# Shaping a nanobody against toxin ParE1

Our target was toxin ParE1 from Methylococcaceae, with this sequence: MGSYKLSKKARADLKRIWLYGVKTHGNQRAEQYHQGLLDRFAQIAEQPYLYQAVDNIRAGYRRSVYGTDSIYYRINGGIVEIMTILGHQDTEDWL

Our starting nanobody, numbered sequentially along its chain, was: QVQLQESGGGLVQAGGSLRLSCAASGSNVRINSAGWYRQAPGKEREFVAAIYSSGSTNYRDSVKGRFTISRDNAKNTVYLQMNSLKPEDTAVYYCAADISRGDDASVYWGQGTQVTVSS

This is the structural model for those sequences.
């Protein structure tokens, strides 16, 4: 099984996304989306090269899209590190 | 229901060529990215090649210059052209793809196709 870690930033992003989802869509839909993000992290960890490199954005990073969010990660020593999770507007701000 | 089906495997002599196909079936499916993986007996499954929605590609070093991944979006099909085959390329080849259906996306795997390269 592939393994992954969440950065401090990614943990904060995940909480922000969950809180936004609760306020906007209610607890049930927010929990489903949250689980979907966790499942995608596991998929990334199992097949890290299945998603495109985005060296033009940040050297060594790759991006997987889930729903409205982009998951930015890198591979370090065989371990997937989830670095940040950004929505479309957040991606423009972060870049 | 989404299914991936590989075809094109077989027995070939060293130096020969094979073309693998991976067709995605199901209604309203779109391939976001796809890759080929392989597993030899007693070894771990390894990455071979990937193609992305942008058209960009990535290859395992040992196959660069010999293998070419491509896709036909109209047919929802991904190809792996394998040239200059070597006995160490012998493996079961698996297609994997991240496939969207509406707002949902997930990774699907094919059942695999055997490639055997004889010396």
């Amino acid at each position: 099984m592939g393994s992954y870690k969440l950065s401090k930033k990614a943990r904060a992003d995940l909480k922000r996304i969950w809180l936004y989802g609760v306020k906007t869509h209610g607890n049930q839909r927010a929990e489903q989306y949250h689980q979907g993000l966790l499942d995608r992290f596991a998929q990334i960890a199992e097949q890290p090269y299945l998603y495109q490199a985005v060296d033009n954005i940040r050297a060594g990073y790759r991006r997987s899209v889930y729903g409205t969010d982009s998951i930015y990660y890198r591979i370090n020593g065989g371990i997937v590190e989830i670095m940040t999770i950004l929505g479309h507007q957040d991606t423009e701000d972060w870049l | 229901q989404v299914q991936l089906q590989e075809s094109g495997g077989g027995l070939v002599q060293a130096g020969g060529s094979l073309r693998l196909s991976c067709a995605a079936s199901g209604s309203n499916v779109r391939i976001n990215s796809a890759g080929w993986y392989r597993q030899a007996p007693g070894k771990e499954r390894e990455f071979v090649a990937a193609i992305y929605s942008s058209g960009s590609t990535n290859y395992r070093d040992s196959v660069k210059g010999r293998f070419t991944i491509s896709r036909d979006n109209a047919k929802n099909t991904v190809y792996l052209q394998m040239n200059s085959l070597k006995p160490e390329d012998t493996a079961v080849y698996y297609c994997a793809a991240d496939i969207s259906r509406g707002d949902d996306a997930s990774v699907y795997w094919g059942q695999g196709t055997q490639v055997t390269v004889s010396s």

Nothing was measured in a lab: every structure was computed, and every outcome was judged from a predicted interface.

## Around the target's Arg40 and Leu50

We began with p.Asp98Trp, and predicted binding after this mutation was far worse than that of the starting nanobody, our working design. Asp98, in the binder's CDR3 loop, had formed a salt bridge with the target's Arg40 and rested against its Tyr51. With tryptophan there, the nanobody could not be placed reliably. Losing the charge and adding a bulky ring were both plausible causes.

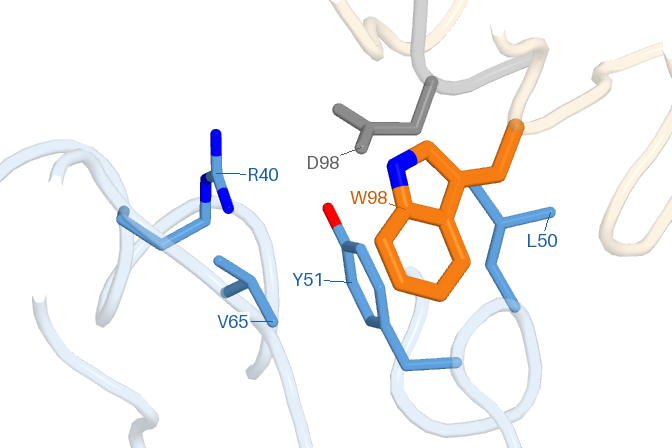
Here is p.Asp98Trp, with the old side chain in gray, the new one in orange, and target residues Arg40, Leu50, Tyr51 and Val65 in blue. Each close-up shows one of several predicted models, with close polar atoms joined by dashes; the discussion ignores those that don't recur across predictions.

In round two, under p.Asn58Gln/p.Asp98His, modelled binding to the target was severely impaired. Asn58, in CDR2, had only grazed the target's Tyr49 and Arg62, and the variant had no dependable pose. Histidine could not supply aspartate's negative charge, so suspicion fell again on the salt bridge, although the two mutations were not separated.

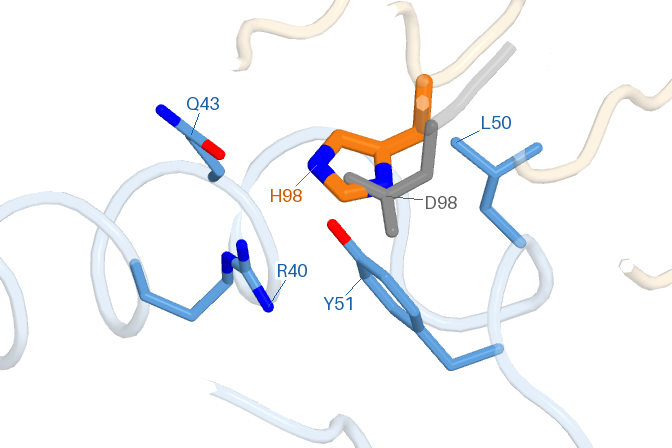
This view shows p.Asp98His among the target's Arg40, Gln43, Leu50 and Tyr51.

In round three, computed binding by the p.Gly35Trp variant trailed that of the working design by a wide margin. Gly35, in CDR1, had lain just within reach of the target's Leu50. No convincing complex emerged with tryptophan, perhaps because that leucine needed the room that glycine left open.

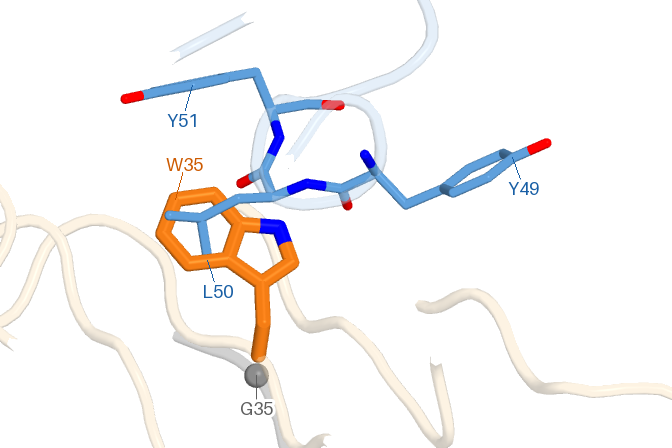
The p.Gly35Trp variant is laid onto the earlier design's pose, beside the target's Tyr49, Leu50 and Tyr51.

Round four moved next door with p.Ala34Ile, and predicted binding was on par with that of the working design. Alanine and isoleucine alike only brushed the target's Leu50, so this side chain probably pointed away from the interface. Alanine stayed.

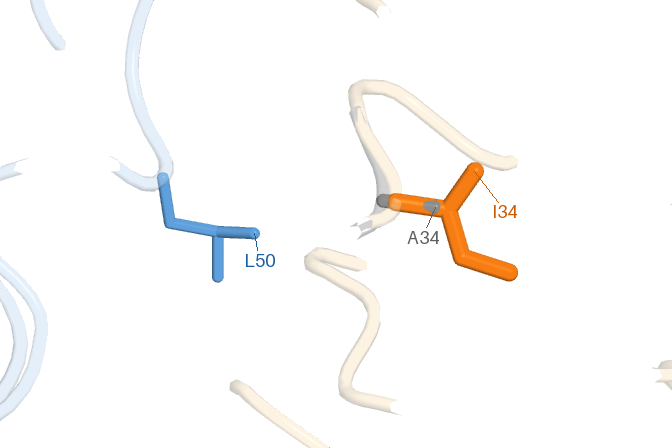
Here p.Ala34Ile appears with the target's Leu50.

Under p.Tyr52Val/p.Ala96Arg, in round five, expected binding was badly impaired. The binder's Tyr52, in CDR2, had hydrogen-bonded to the backbone of the target's Tyr49 and lain along its Leu50, Tyr51 and Gln52. Ala96, in CDR3, had scarcely reached that same leucine. The variant found no reliable placement. Valine may have covered too little of the target's loop, or arginine may have forced a large charged group beside a hydrophobic residue. We still held the starting design.

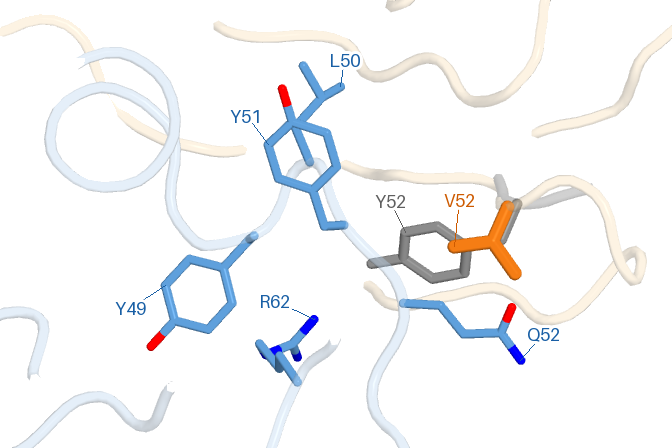
This close-up shows p.Tyr52Val, laid onto the earlier design's pose, with the target's Tyr49 through Gln52 and Arg62.

## Along the CDR3 loop

In round six, modelled binding by the p.Asp103Phe/p.Asp104Leu variant surpassed that of the working design. Neither CDR3 aspartate had held a steady contact with the target. Now Phe103 lay against the target's Gly67 and Thr68, and Leu104 against its Tyr66. Hydrophobic side chains apparently covered a surface that the charged ones had left unused. The credit belonged to the pair, and both were carried forward.

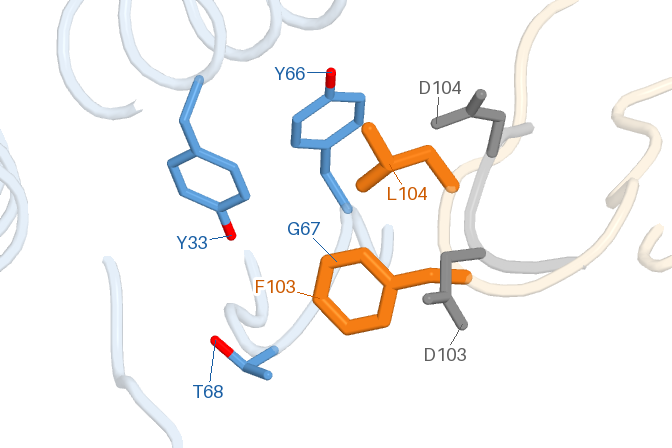
Here is p.Asp103Phe/p.Asp104Leu with the target's Tyr33, Tyr66, Gly67 and Thr68.

Round seven brought p.Ala105Ser, after which predicted binding was far better than that of the working design. The binder's Ala105 had hydrogen-bonded to the target's Arg40 through its backbone. Serine kept that bond and added one from its hydroxyl. Elsewhere, the binder's Ser56 and Asp98 gained hydrogen bonds to the target's Gln52 and Tyr51, respectively, and its Leu104 reached the target's Tyr33. A firmer hold on the arginine may have settled the whole interface. Ser105 joined the working design.

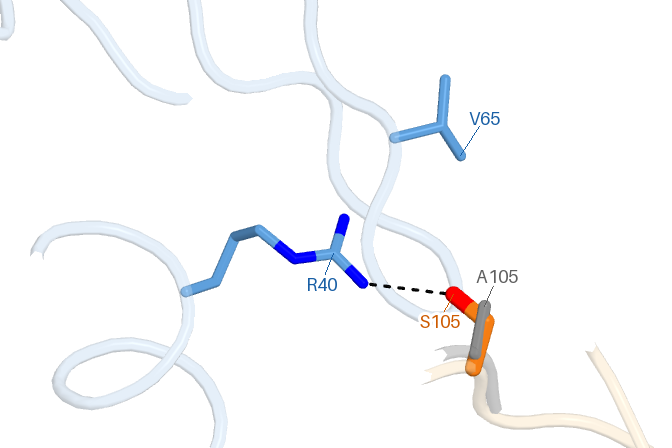
This view places p.Ala105Ser beside the target's Arg40 and Val65.

In round eight, under p.Ser33Asn/p.Leu104Gly, computed binding was sharply impaired. In CDR1, Asn33 kept serine's hydrogen bond to the backbone of the target's Leu50 and added some packing there. Gly104, however, gave up leucine's contacts with the target's Tyr33 and Tyr66. The binder also lost hydrogen bonds to the target's Tyr51 and Gln43, and packing on its Thr68. Glycine may have loosened CDR3, though asparagine could have contributed too.

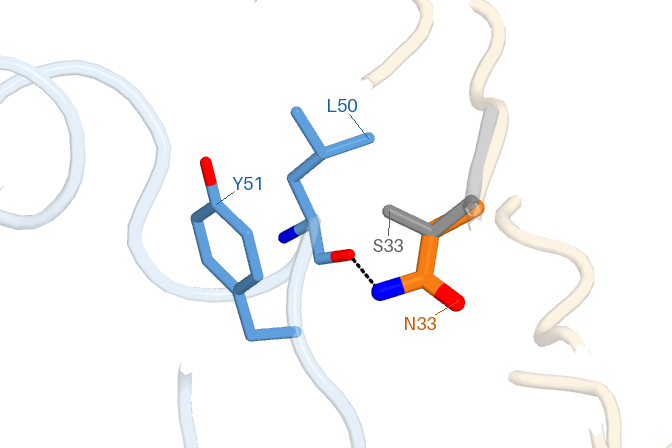
Here p.Ser33Asn is drawn with the target's Leu50 and Tyr51.

In round nine, predicted binding by the p.Tyr52Phe/p.Ser105Tyr variant fell far behind that of the working design, and no trustworthy pose remained. Phenylalanine lacked the hydroxyl that could bond to the backbone of the target's Tyr49, while tyrosine put a large ring where serine had engaged the target's Arg40. Either might have been enough.

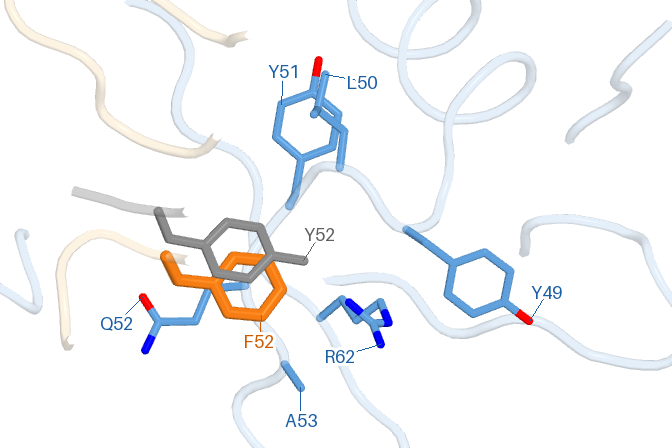
This close-up shows p.Tyr52Phe with the target's Tyr49 through Ala53 and Arg62.

Round ten tried p.Asp98Glu/p.Ser105Arg, and modelled binding was much worse than that of the working design. Both original residues had held the target's Arg40, and the variant could not be docked with confidence. Glutamate kept the charge but lengthened the reach, while the new arginine brought bulk and positive charge toward another arginine. Poor geometry, repulsion or both could have been responsible.

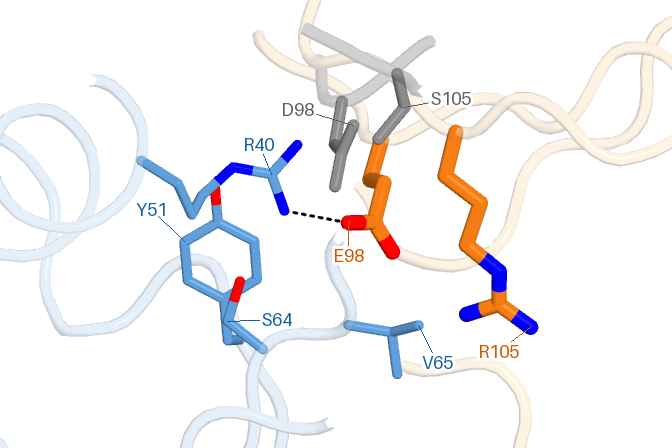
Here is p.Asp98Glu/p.Ser105Arg with the target's Arg40, Tyr51, Ser64 and Val65.

Under p.Leu104Gly/p.Val107Ala, in round eleven, expected binding was heavily impaired. The binder's Val107 had nestled against the target's Gln43 and Leu50, which alanine only skimmed. Gly104 again made no steady contact. The binder's Asp98 picked up packing on the target's Leu50 but lost its hydrogen bond to Tyr51, and the binder's Phe103 left the target's Thr68. The echo of round eight pointed toward glycine without isolating it.

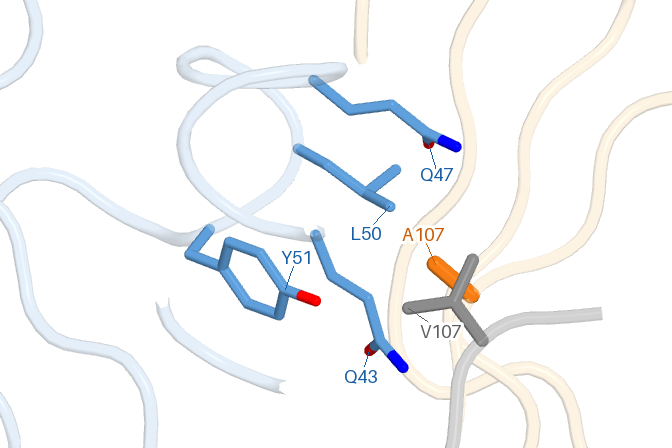
This view shows p.Val107Ala among the target's Gln43, Gln47, Leu50 and Tyr51.

## Across CDR2 and CDR3

In round twelve, computed binding by the p.Asn58Asp/p.Leu104Pro variant trailed that of the working design. Asp58 turned a glancing contact into a salt bridge with the target's Arg62. Pro104 still met the target's Tyr66 but no longer its Tyr33, and the binder's Ser106 lost its hydrogen bond to the target's Gln43. Proline's shorter reach and constrained backbone may have cost more than the salt bridge returned.

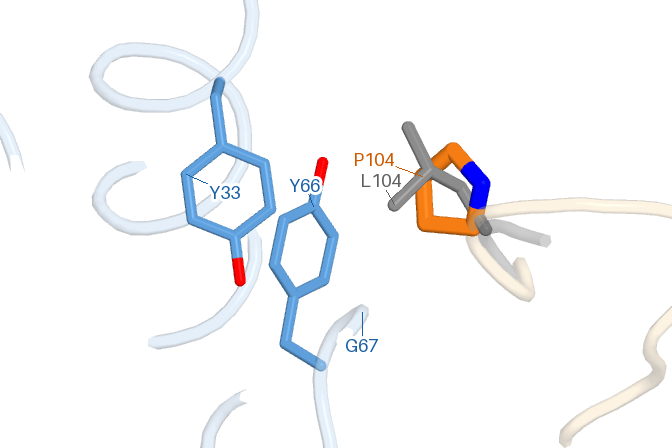
Here p.Leu104Pro appears beside the target's Tyr33, Tyr66 and Gly67.

After p.Ala50Trp/p.Val107Met, in round thirteen, predicted binding was far worse than that of the working design. Ala50, in CDR2, had lightly touched the target's Tyr49, while the binder's Val107 had fitted against the target's Gln43 and Leu50. Both replacements were larger, so crowding was a reasonable guess, but there was no reliable pose to check it against.

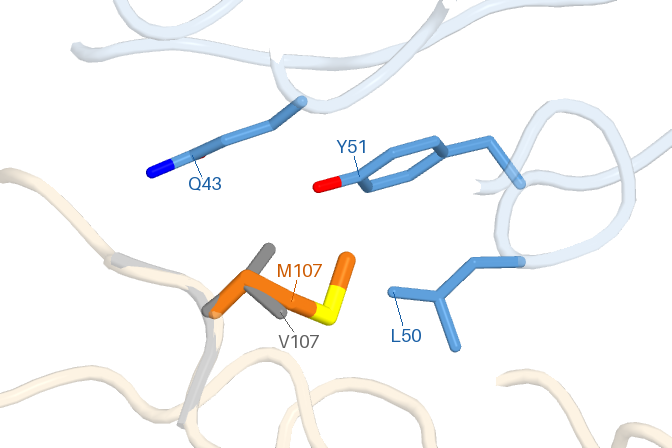
This close-up shows p.Val107Met, laid onto the earlier design's pose, with the target's Gln43, Leu50 and Tyr51.

In round fourteen, under p.Ser105Gln/p.Ser106Met, modelled binding was greatly impaired. Gln105 bonded to the backbone of the target's Val65 instead of holding its Arg40, and Met106 made nothing steady to replace serine's bond to the target's Gln43. The binder's Phe103 also came off the target's Gly67 and Thr68, and its Ser56 lost the bond to the target's Gln52. The longer side chains seemed to have shifted CDR3 out of position.

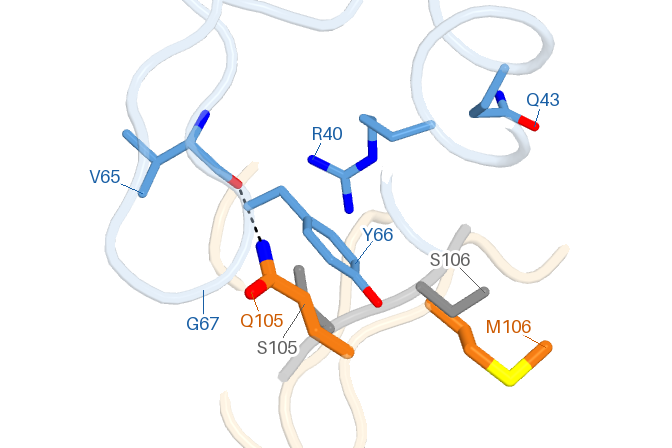
Here is p.Ser105Gln/p.Ser106Met with the target's Arg40, Gln43 and Val65 through Gly67.

## CDR2 and the target's Tyr49 loop

In round fifteen, expected binding by the p.Tyr52Leu variant lagged far behind that of the working design. Leucine still lay along the target's Leu50, Tyr51 and Gln52, but the hydrogen bond to its Tyr49 backbone was gone. Although the binder's Ser33 gained packing on the target's Leu50, the contacts that its Ser56, Asp98 and Leu104 had acquired in round seven all disappeared. This single mutation suggested that hydrophobic contact alone was insufficient here, and that tyrosine's hydroxyl, its ring or both mattered.

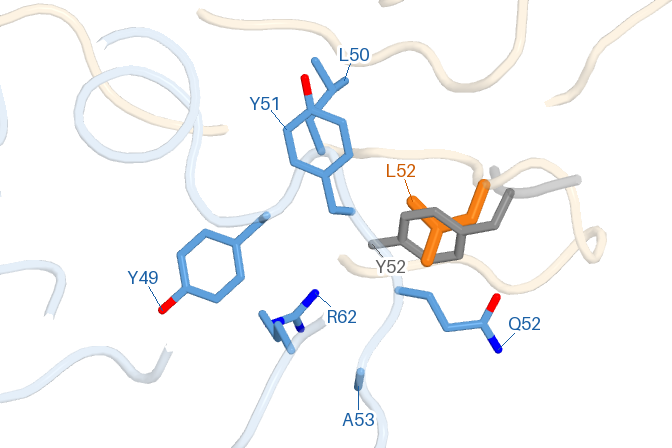
This view places p.Tyr52Leu beside the target's Tyr49 through Ala53 and Arg62.

Round sixteen brought p.Ile31Val/p.Asn58Tyr, and predicted binding was better than that of the working design. Position 31, in CDR1, had no steady target contact before or after. Tyr58 settled against the target's Tyr49, which asparagine had merely grazed. Contact between aromatic side chains was the likelier explanation, though an indirect effect of valine could not be excluded. Both mutations were carried forward.

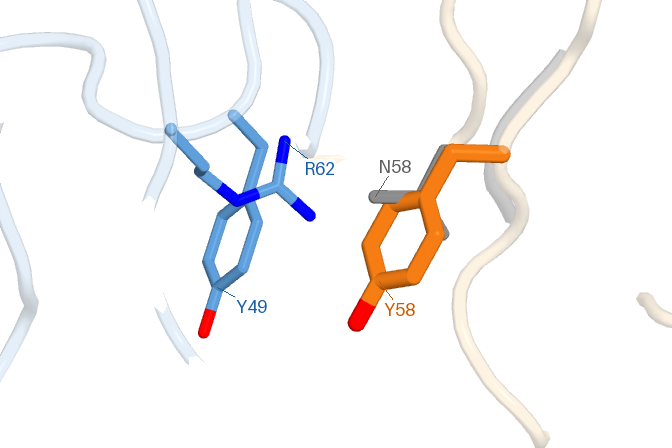
Here p.Asn58Tyr is drawn with the target's Tyr49 and Arg62.

In round seventeen, under p.Tyr58Asp/p.Val107Ala, computed binding was preserved. Asp58 traded packing on the target's Tyr49 for a salt bridge with its Arg62. Ala107 lost packing on the target's Leu50 but stayed against its Gln43, adding a backbone hydrogen bond there. The binder's framework Trp109 gained a hydrogen bond to the target's Glu46, while its Leu104 slipped off the target's Tyr33. Gains and losses apparently balanced, and the working design stayed as it was. Since Asp58 and Ala107 were tolerated here, position 104 became the stronger suspect for rounds eleven and twelve.

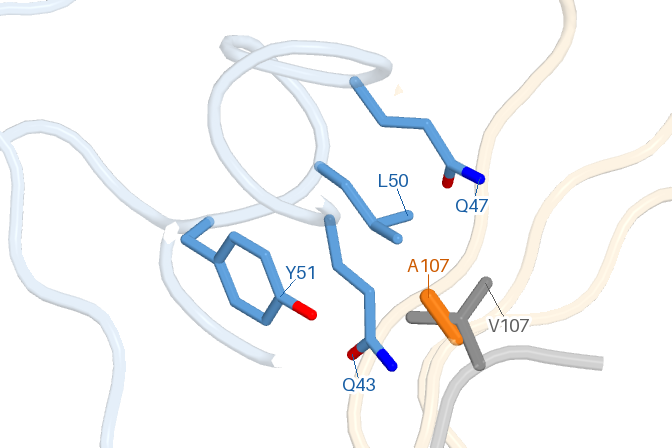
This close-up shows p.Val107Ala with the target's Gln43, Gln47, Leu50 and Tyr51.

## The whole interface

The best design came from round sixteen and carried p.Ile31Val/p.Asn58Tyr/p.Asp103Phe/p.Asp104Leu/p.Ala105Ser. Its interface was modelled with confidence, and its predicted binding was far better than the starting nanobody's.

Its sequence was: QVQLQESGGGLVQAGGSLRLSCAASGSNVRVNSAGWYRQAPGKEREFVAAIYSSGSTYYRDSVKGRFTISRDNAKNTVYLQMNSLKPEDTAVYYCAADISRGFLSSVYWGQGTQVTVSS

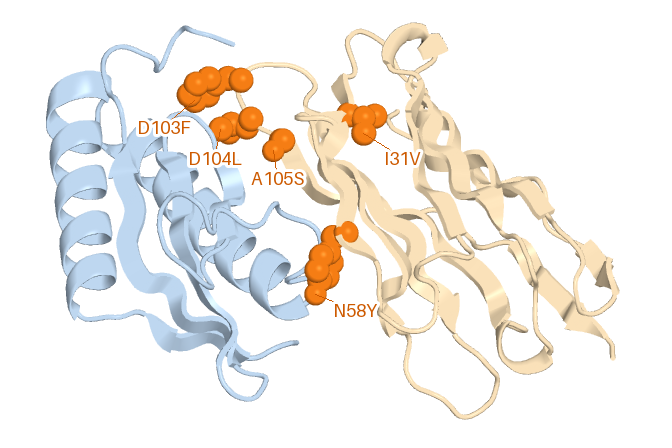
The whole final complex shows the target in pale blue and the binder in pale orange, with side chains that differ from the start as orange spheres.

So what did this target want from a binder? At the target's Arg40, the predictions favored a short acidic side chain at binder position 98 and a small hydroxyl-bearing one at 105. Along the target's loop from Tyr49 to Gln52, they favored the binder's Tyr52, supported by hydrogen bonds from its Ser33, Ser54 and Ser56. Binder position 58 suited tyrosine, with aspartate a possible alternative.

Over the target's Tyr33 and Tyr66 through Thr68, the predictions favored a hydrophobic pair, the binder's Phe103 and Leu104. A compact side chain at binder position 107 met the target's Gln43. The framework's Tyr37, Phe47 and Trp109 lay against the target's Gln47 and Tyr49, though they were never varied.

The predictions argued against tryptophan at binder positions 35 and 98, and against leucine at 52. Less directly, because those mutations came in pairs, they discouraged glycine or proline at 104 and larger side chains at 50, 96 and 105 through 107. What they favored overall was adding contacts from underused positions while leaving the partners of the target's Arg40 and Leu50 in place and uncrowded.